Q: The target is an HPt domain-containing protein from Hyphomonadaceae.

Target sequence: MTETFALLDREHLKAMTGGDNDLAVEVIEIFRHQAEIWSRMLDPHAEASQWADAAHTLKGASLGIGAILLASKCEKAEKAGRSETPPSVTAAAVMISDIKDALGETLEEVAQVLYEFTSSPPRRAS

Starting minibinder: DIIEIIEELIEIFADHEEFLEELEEIKEAIEEIFKNMSPSQLENMEDFFEMLRSLLEFIERVWRNNRRFDREAVRELLRQYRRLLRRILSRL

Structure prediction before any mutation:
């Protein structure tokens, strides 16, 4: 059973795209584009509302591709940034660092999936 | 709901033709998907719609609060979604 250990749920993408690798690549590229944008907005020195909004949006994108770990890190930051007493810059930096670490791992998995989809279509591999 | 959010954004961006065009086409594509896909197919796309909805909520929040955001980057994201949605429809 491969619940939340996978950084990218490939069965989820396959079901969503009907097994069309070109569509899956496009979903992945949208995720990467969003992650790049939101990552730049994940600045602990910015207002809490800004990085909380970025975390919220990255959470949604992460769930969209099945990146559960990344989504959980984003949710923690979003809740903290929306609280009545936003965290200190130091606490925000820790949470944002956790997001960026999980994002880096997720992007490595994403790069592997893109490589497989574009360089070696299935022949005998299953 | 995602259609309600899109309709709100269309009203907000009525004077911004670049965003409006993308939003209108995204709305039309989603409506066609809801109309033509089985409940099982829609369930498979639920998380994709969540991904798009989070972007739309971001746009609404930053606009309503007069916050700065990279409008060109966000518009390009919307264009990517429009293209993907149309490709999904063409395979139905």
């Amino acid at each position: 059973m491969t619940e939340t250990f996978a950084l990218l749920d490939r069965e989820h993408l396959k079901a969503m795209t009907g097994g069309d690798n070109d569509l899956a690549v496009e979903v992945i590229e949208i995720f990467r584009h969003q992650a790049e944008i939101w990552s730049r907005m994940l600045d602990p020195h910015a207002e809490a509302s800004q990085w909380a909004d970025a975390a919220h949006t990255l959470k949604g994108a992460s769930l969209g591709i099945g990146a559960i770990l990344l989504a959980s890190k984003c949710e923690k930051a979003e809740k903290a940034g929306r609280s009545e007493t936003p965290p200190s810059v130091t606490a925000a930096a820790v949470m944002i660092s956790d997001i960026k670490d999980a994002l880096g791992e997720t992007l490595e998995e994403v790069a592997q999936v893109l490589y497989e989809f574009t360089s070696s279509p299935p022949r005998r591999a299953s | 709901d995602i259609i309600e959010i899109i309709e709100e954004l269309i009203e907000i961006f009525a004077d911004h033709e670049e965003f409006l065009e993308e939003l209108e086409e995204i709305k039309e594509a989603i409506e066609e998907i809801f109309k033509n896909m089985s409940p099982s197919q829609l369930e498979n796309m639920e998380d994709f719609f969540e991904m798009l909805r989070s972007l739309l909520e971001f746009i609404e929040r930053v606009w309503r609060n007069n916050r700065r955001f990279d409008r060109e980057a966000v518009r390009e994201l919307l264009r990517q979604y429009r293209r993907l949605l149309r490709r999904i429809l063409s395979r139905l």

Every structure and binding outcome here is a prediction from a modeled interface, not a measurement.

Does R71P/Y81F in the binder leave predicted binding unchanged?

A: No, predicted binding goes down. On the binder's fourth helix, Tyr81 packs against target Ile30 and hydrogen-bonds to Gln34. Phe keeps the packing but lacks the hydroxyl for that bond. Position 71 has no steady target contact, though proline could strain the helix, so either mutation may be responsible.

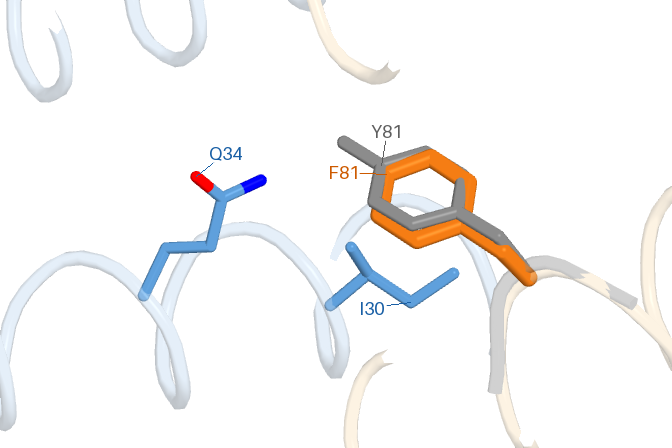
Y81F beside target Ile30 and Gln34, with the old side chain gray, the new one orange and target residues blue. Throughout, dashed lines are the polar contacts of just the one model drawn; the discussion ignores those that don't recur across predictions.

Q: Is L84V predicted to make this a better binder?

A: Yes, a much better one, and it becomes the best design so far. Leu84, on helix 4, lies against target Val27 and Ile30; valine meets Glu26 and Ile30. Binder Glu76 loses target His33, but binder Phe48 now reaches Val27 and Met51 reaches Phe31. The shorter side chain may let helix 3 settle closer to this hydrophobic patch.

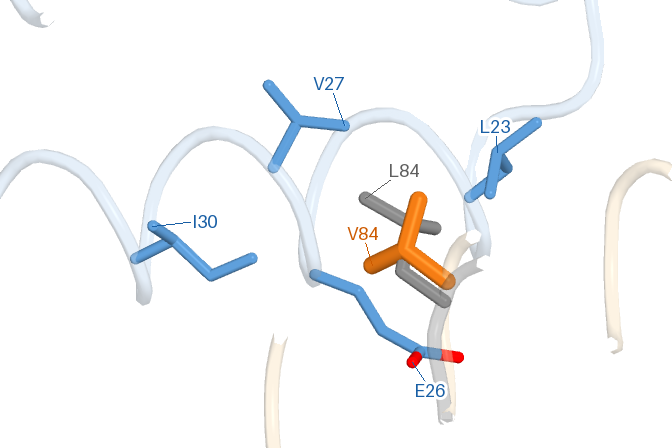
L84V with target Leu23, Glu26, Val27 and Ile30.

Q: Describe the change in predicted affinity from adding A73T.

A: Predicted affinity falls sharply. Alanine and threonine both rest on target Ile37 from helix 4, so the contacts don't explain the drop.

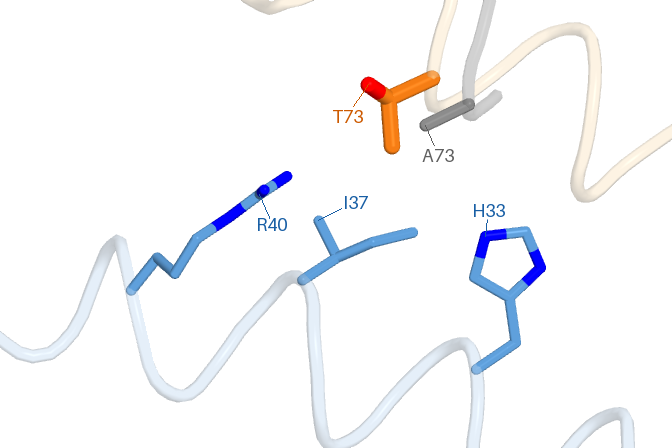
A73T with target His33, Ile37 and Arg40.

Q: Judge the E50D/R67H/R83K variant: does modeled binding drop?

A: Yes, modeled binding drops steeply. Arg67, in a binder loop, forms a salt bridge with target Asp53, whereas the shorter, mostly neutral histidine only grazes Ser49. Lys83 gains a salt bridge to target Glu26, and position 50 has no steady contact either way. The lost bridge is a plausible cause, but it isn't tested alone.

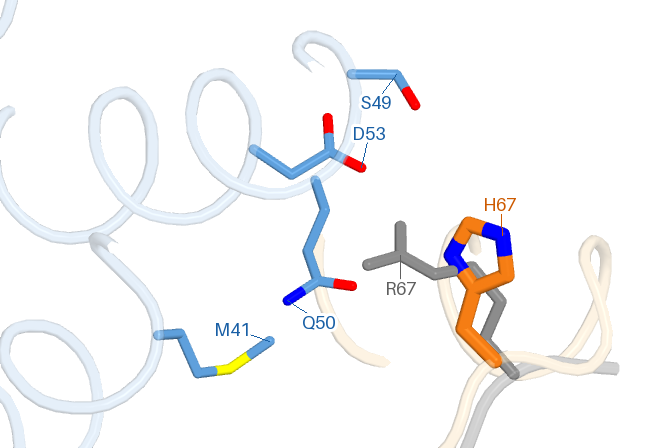
R67H with target Met41, Ser49, Gln50 and Asp53.

Q: I'm deciding whether to order A73F/V84T. Is it expected to bind better or worse than the best design so far?

A: Far worse, with no reliable binding pose predicted. Phenylalanine adds a large ring where Ala73 meets target Ile37, and threonine brings a hydroxyl to where Val84 packs on target Glu26 and Ile30. Crowding or a buried polar group could each be the trouble.

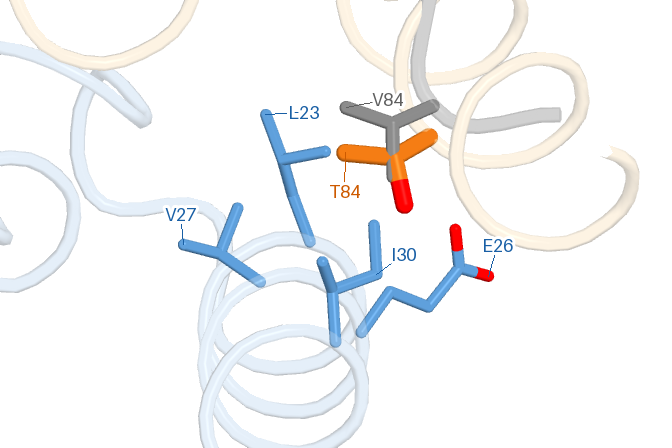
V84T with target Leu23, Glu26, Val27 and Ile30.

Q: Is predicted binding impaired by L55F/R83E?

A: Yes, it is predicted to be badly impaired. On helix 3, Phe55 keeps leucine's contact with target Trp38 and adds Gln34. Arg83 only brushes target Glu26, and glutamate there makes no steady contact, perhaps because like charges repel. Binder Glu76 regains target His33, while Met51 loses Phe31. This variant can't separate the two mutations.

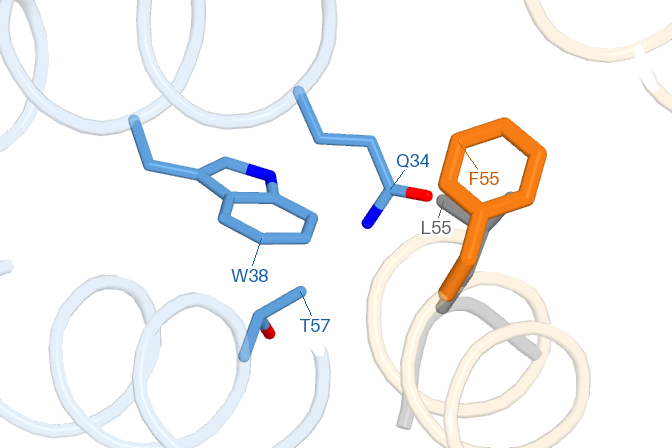
L55F with target Gln34, Trp38 and Thr57.

Q: Does D47E/F58M leave computed binding unchanged?

A: No, computed binding goes up, making this the best design so far. Both positions are on helix 3. The longer Glu47 keeps target His12 and also reaches Leu63. Met58 retains phenylalanine's contacts with target Trp38, Met41 and Asp53 and adds Ala54 and Thr57, suggesting that a flexible chain fits here better than a rigid ring. Either mutation could contribute.

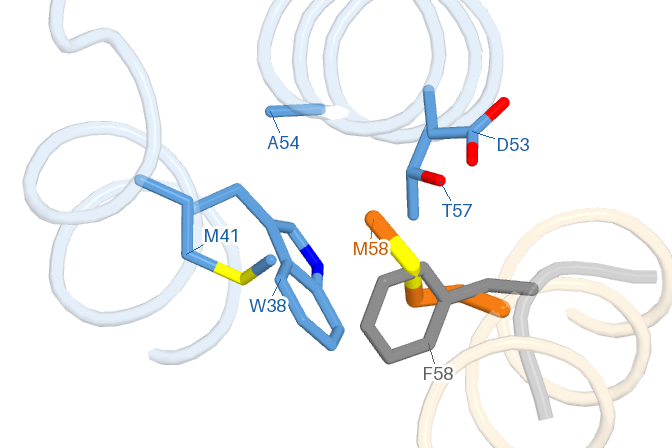
F58M with target Trp38, Met41, Asp53, Ala54 and Thr57.

Q: Does R61K/S90G make it a better binder in the model?

A: No, it's predicted to be about the same, so neither mutation is kept. Like arginine, Lys61 on helix 3 forms a salt bridge with target Asp53 while sitting near the positive Arg82, and it also packs on Asp53. Position 90 has no steady target contact before or after.

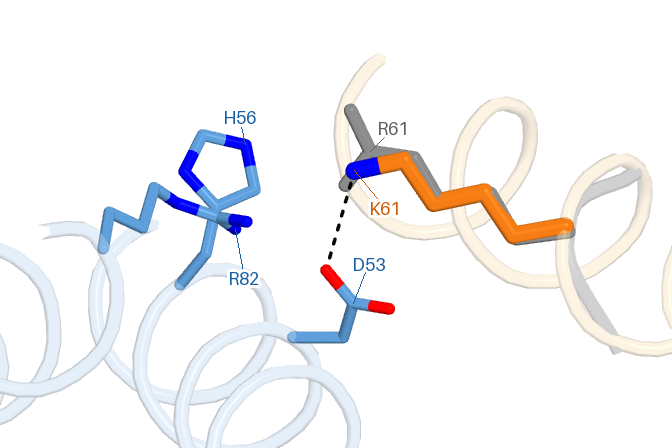
R61K with target Asp53, His56 and Arg82.

Q: What happens to predicted affinity with M58W/A73W?

A: Predicted affinity falls a long way. Trp58 still touches target Trp38 and Met41 but gives up Asp53, Ala54 and Thr57, as though too bulky for methionine's space. Trp73 keeps target Ile37 and adds Arg40, and binder Ser54 gains a hydrogen bond to the backbone of target Thr57. Those gains don't rescue the pair.

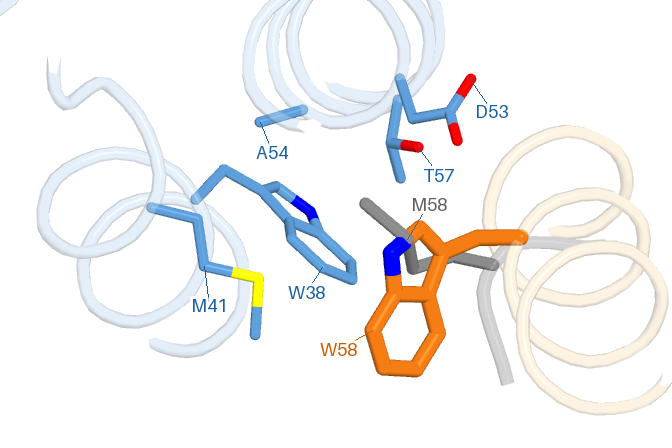
M58W with target Trp38, Met41, Asp53, Ala54 and Thr57.

Q: Judge L77R: does predicted binding drop?

A: Yes, a large drop is predicted. Leu77 on helix 4 nestles against target His33, Gln34 and Ile37. Arginine hydrogen-bonds to His33 and keeps Ile37 but loses Gln34. Binder Arg91 also trades a hydrogen bond to target Thr17's backbone for packing on Asp20. Position 77 probably suits a nonpolar side chain better than a charge.

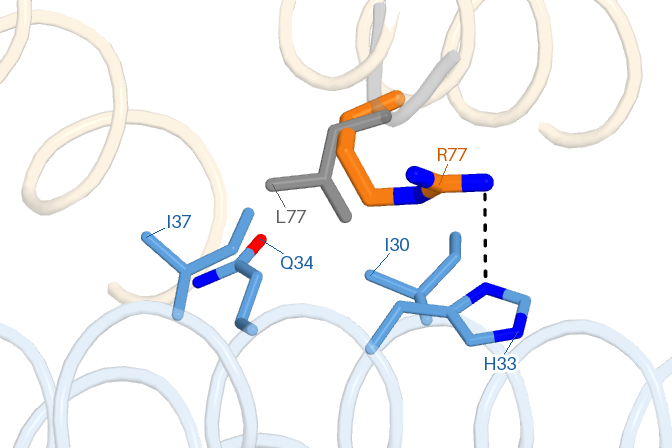
L77R with target Ile30, His33, Gln34 and Ile37.

Q: Suppose I order F48D. Is it expected to bind better or worse than the best design so far?

A: Much worse; the prediction finds no convincing pose. Phe48 on helix 3 covers target Met16 and Val27. Aspartate removes the ring and offers those greasy residues a charge, which likely undermines a hydrophobic anchor.

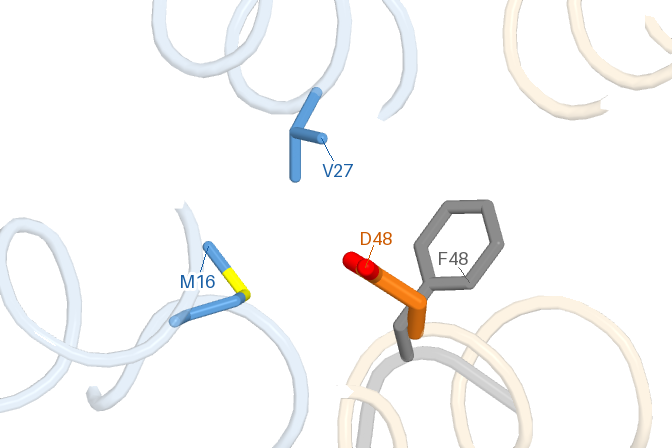
F48D with target Met16 and Val27.

Q: Is modeled binding impaired by L77N/Q80F?

A: Yes, modeled binding is severely impaired. Asn77 keeps target Gln34 and Ile37 and hydrogen-bonds to the backbone of Ile30, but leaves His33. Nearby, Phe80 still touches Ile30 but replaces glutamine's hydrogen bond to His33 with packing. New contacts elsewhere, including a salt bridge from binder Asp70 to target Arg40, don't compensate. Polarity at 77 may again be costly, though Q80F could share the blame.

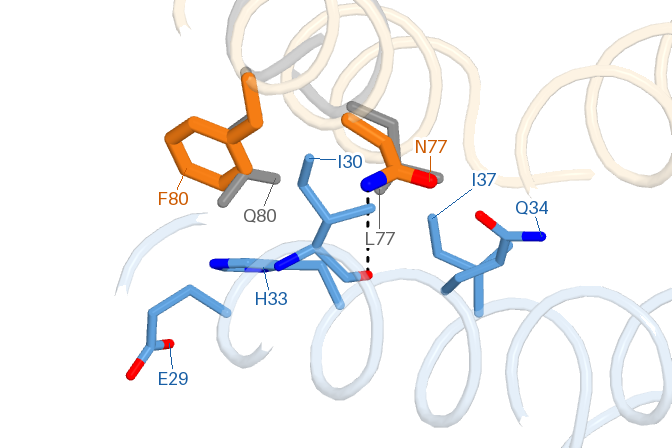
L77N/Q80F with target Glu29, Ile30, His33, Gln34 and Ile37.

Q: Does E47K/L55R/R87F leave predicted binding unchanged?

A: No, predicted binding goes far down, and no dependable pose emerges. Lys47 reverses the charge beside target His12 and Leu63. Arg55 puts a charge where leucine meets target Trp38. Phe87, on helix 4, cannot make arginine's salt bridges to target Asp20 and Asp22. Any of these could be damaging.

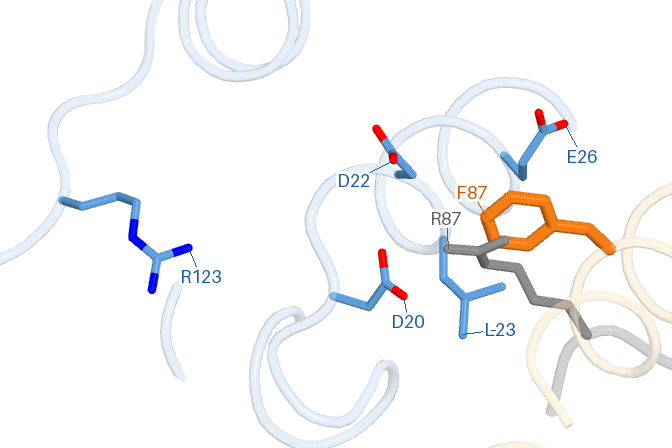
R87F with target Asp20, Asp22, Leu23 and Glu26.

Q: Is L55F/A73D/V74I predicted to make a better binder?

A: Yes, it is, and it becomes the best design so far. Asp73 keeps alanine's contact with target Ile37 and adds a hydrogen bond to His33 and a salt bridge to Arg40, polar partners that suit a carboxylate. Phe55 again spans target Gln34 and Trp38, while Ile74 loses valine's faint touch on Ile37. Binder Val84 also picks up target Val27, and Arg91 packs on Asp20. No mutation earns sole credit, but Phe55 can be accommodated, which casts suspicion on R83E in the earlier pair.

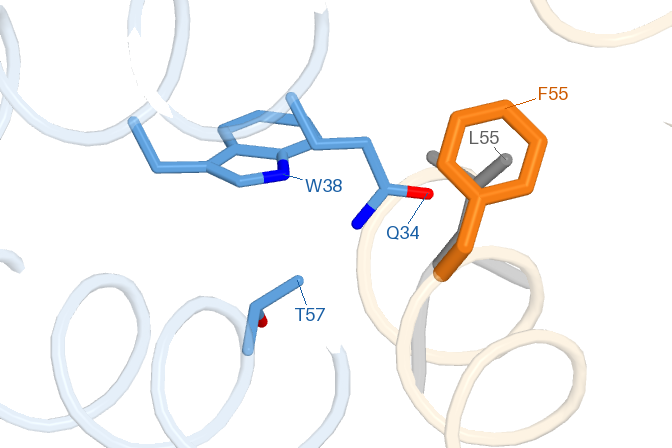
L55F with target Gln34, Trp38 and Thr57.

Q: Describe the change in predicted affinity resulting from M51L.

A: Predicted affinity falls steeply. From helix 3, Met51 reaches target Val27, Ile30, Phe31, Gly60, Ala61 and Gly64. Leucine holds only Ala61, and binder Val84 loses Val27 too, despite new contacts from binder Val62 and Arg67. Both side chains are hydrophobic, so shape is the likely issue: unbranched methionine can thread where leucine apparently cannot.

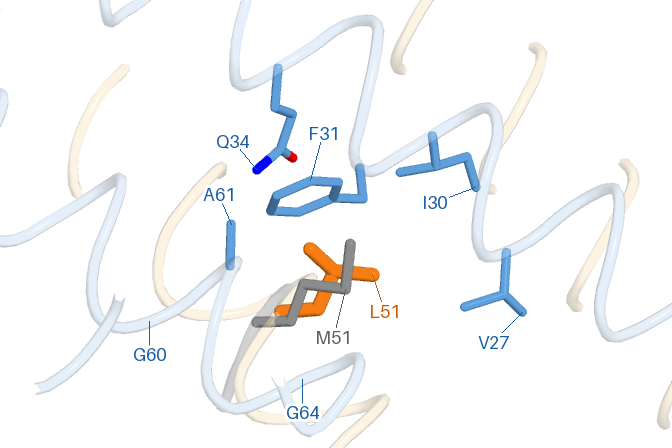
M51L with target Val27, Ile30, Phe31, Gly60, Ala61 and Gly64.

Q: Judge W63V: does computed binding drop?

A: No, computed binding holds about steady, and the mutation isn't kept. Neither tryptophan nor valine at this helix 3 position makes steady contact with the target, which probably explains the tolerance.

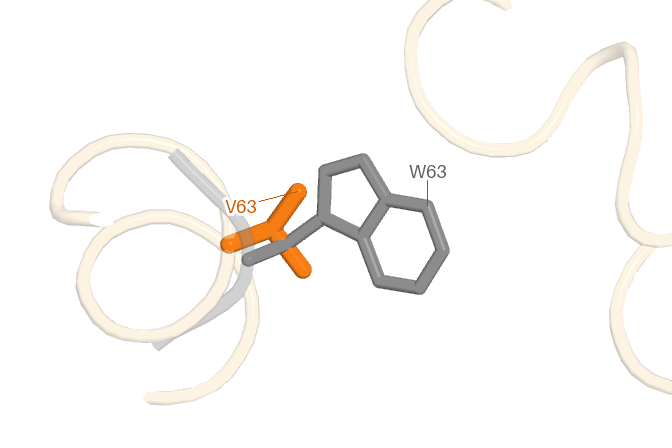
W63V, with no target residue close enough to be drawn.

Q: I'm weighing D73K/Y81V/R91Y. Is its predicted binding better or worse than that of the best design so far?

A: Worse; predicted binding drops. Lys73 finds a salt bridge to target Glu36 but loses the His33 bond and now faces Arg40 with a like charge. Val81 keeps target Ile30 without the hydrogen bond to Gln34. Tyr91 turns arginine's salt bridge with target Asp20 into a hydrogen bond. Some packing appears elsewhere, but binder Met51 loses target Val27, Phe31 and Gly64. The cost may be spread among these changes.

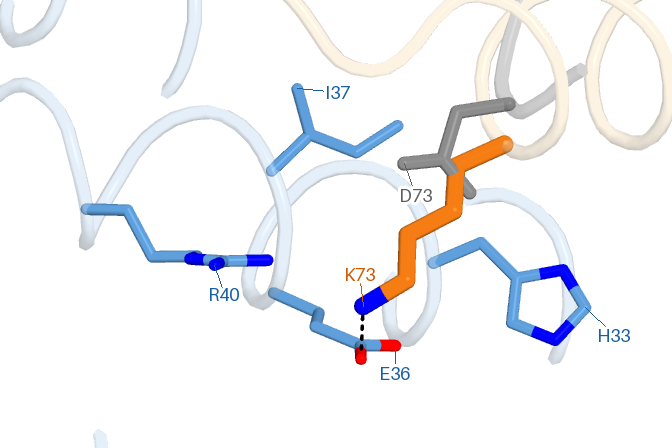
D73K with target His33, Glu36, Ile37 and Arg40.

Q: Is predicted binding impaired by F34Y/N65E/R91M?

A: No, it's roughly preserved in the prediction, and the best design so far stays. Met91 on helix 4 still packs on target Asp20 without the salt bridge, suggesting that bridge is dispensable. Binder position 34 has no steady contact, and Glu65 brings a like charge near target Asp53. Binder Met45 and Met58 lose target Met16 and Ala54, respectively, with little net effect.

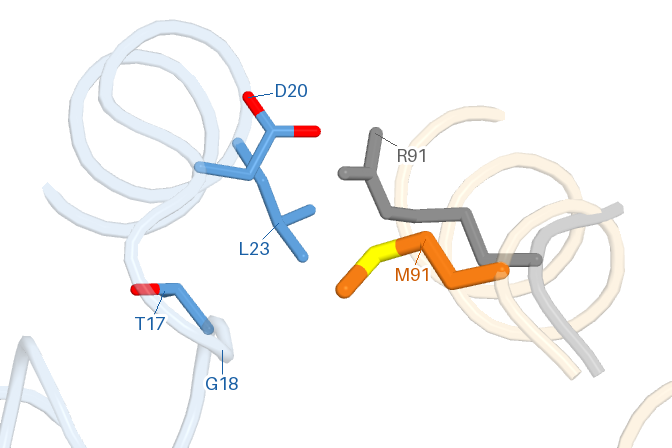
R91M with target Thr17, Gly18, Asp20 and Leu23.

Q: Does E47Y/Q80W leave modeled binding unchanged?

A: No, modeled binding goes down. Tyr47 touches target His12 and Leu63, as glutamate does. Trp80 packs on target Glu29, Ile30 and His33 but lacks glutamine's hydrogen bond to His33, and binder Val84 loses Val27. This echoes the Phe80 variant, although neither isolates position 80.

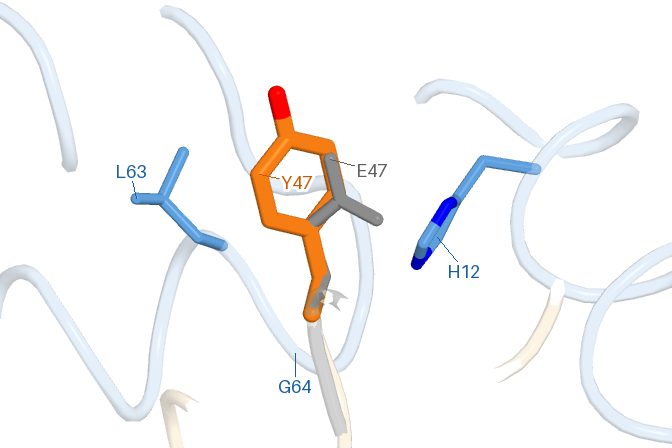
E47Y with target His12, Leu63 and Gly64.

Q: Which design comes out best overall?

A: The one carrying D47E/L55F/F58M/A73D/V74I/L84V, predicted to bind far better than the start, with a confidently modeled interface.

Final sequence: DIIEIIEELIEIFADHEEFLEELEEIKEAIEEIFKNMSPSQLENMEEFFEMLRSFLEMIERVWRNNRRFDREDIRELLRQYRRVLRRILSRL

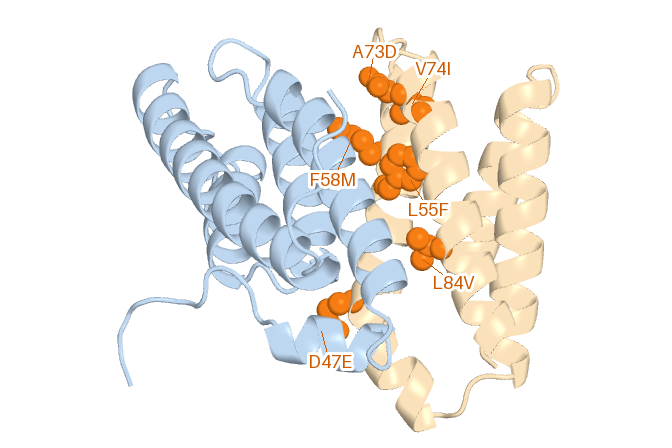
The final complex, with the target pale blue, the binder pale orange and side chains that differ from the start as orange spheres.

Q: What does this target want from a binder?

A: The predictions favor a closely fitted hydrophobic core from binder helices 3 and 4. Single mutations give the clearest evidence: Phe48 against target Met16 and Val27, slender Met51 between the target's Val27–Phe31 and Gly60–Gly64 stretches, nonpolar Leu77 by His33 and Gln34, and compact Val84 over Ile30.

Combined mutations suggest, less firmly, flexible Met58 and hydrophobic Phe55 around target Trp38, with Glu47 reaching His12 and Leu63. They also favor matched polar partners: binder Asp73 with target His33 and Arg40, Gln80 with His33, Tyr81 with Gln34, a positive residue at 61 with Asp53, and Arg87 with Asp20 and Asp22. Binder positions 63, 90 and 91 appear more forgiving.

The predictions disfavor charge at binder positions 48 and 77, leucine at 51 and threonine at 73. Variants with large rings at 73 or 80, tryptophan at 58 or histidine for Arg67 also fare poorly, though always alongside other mutations.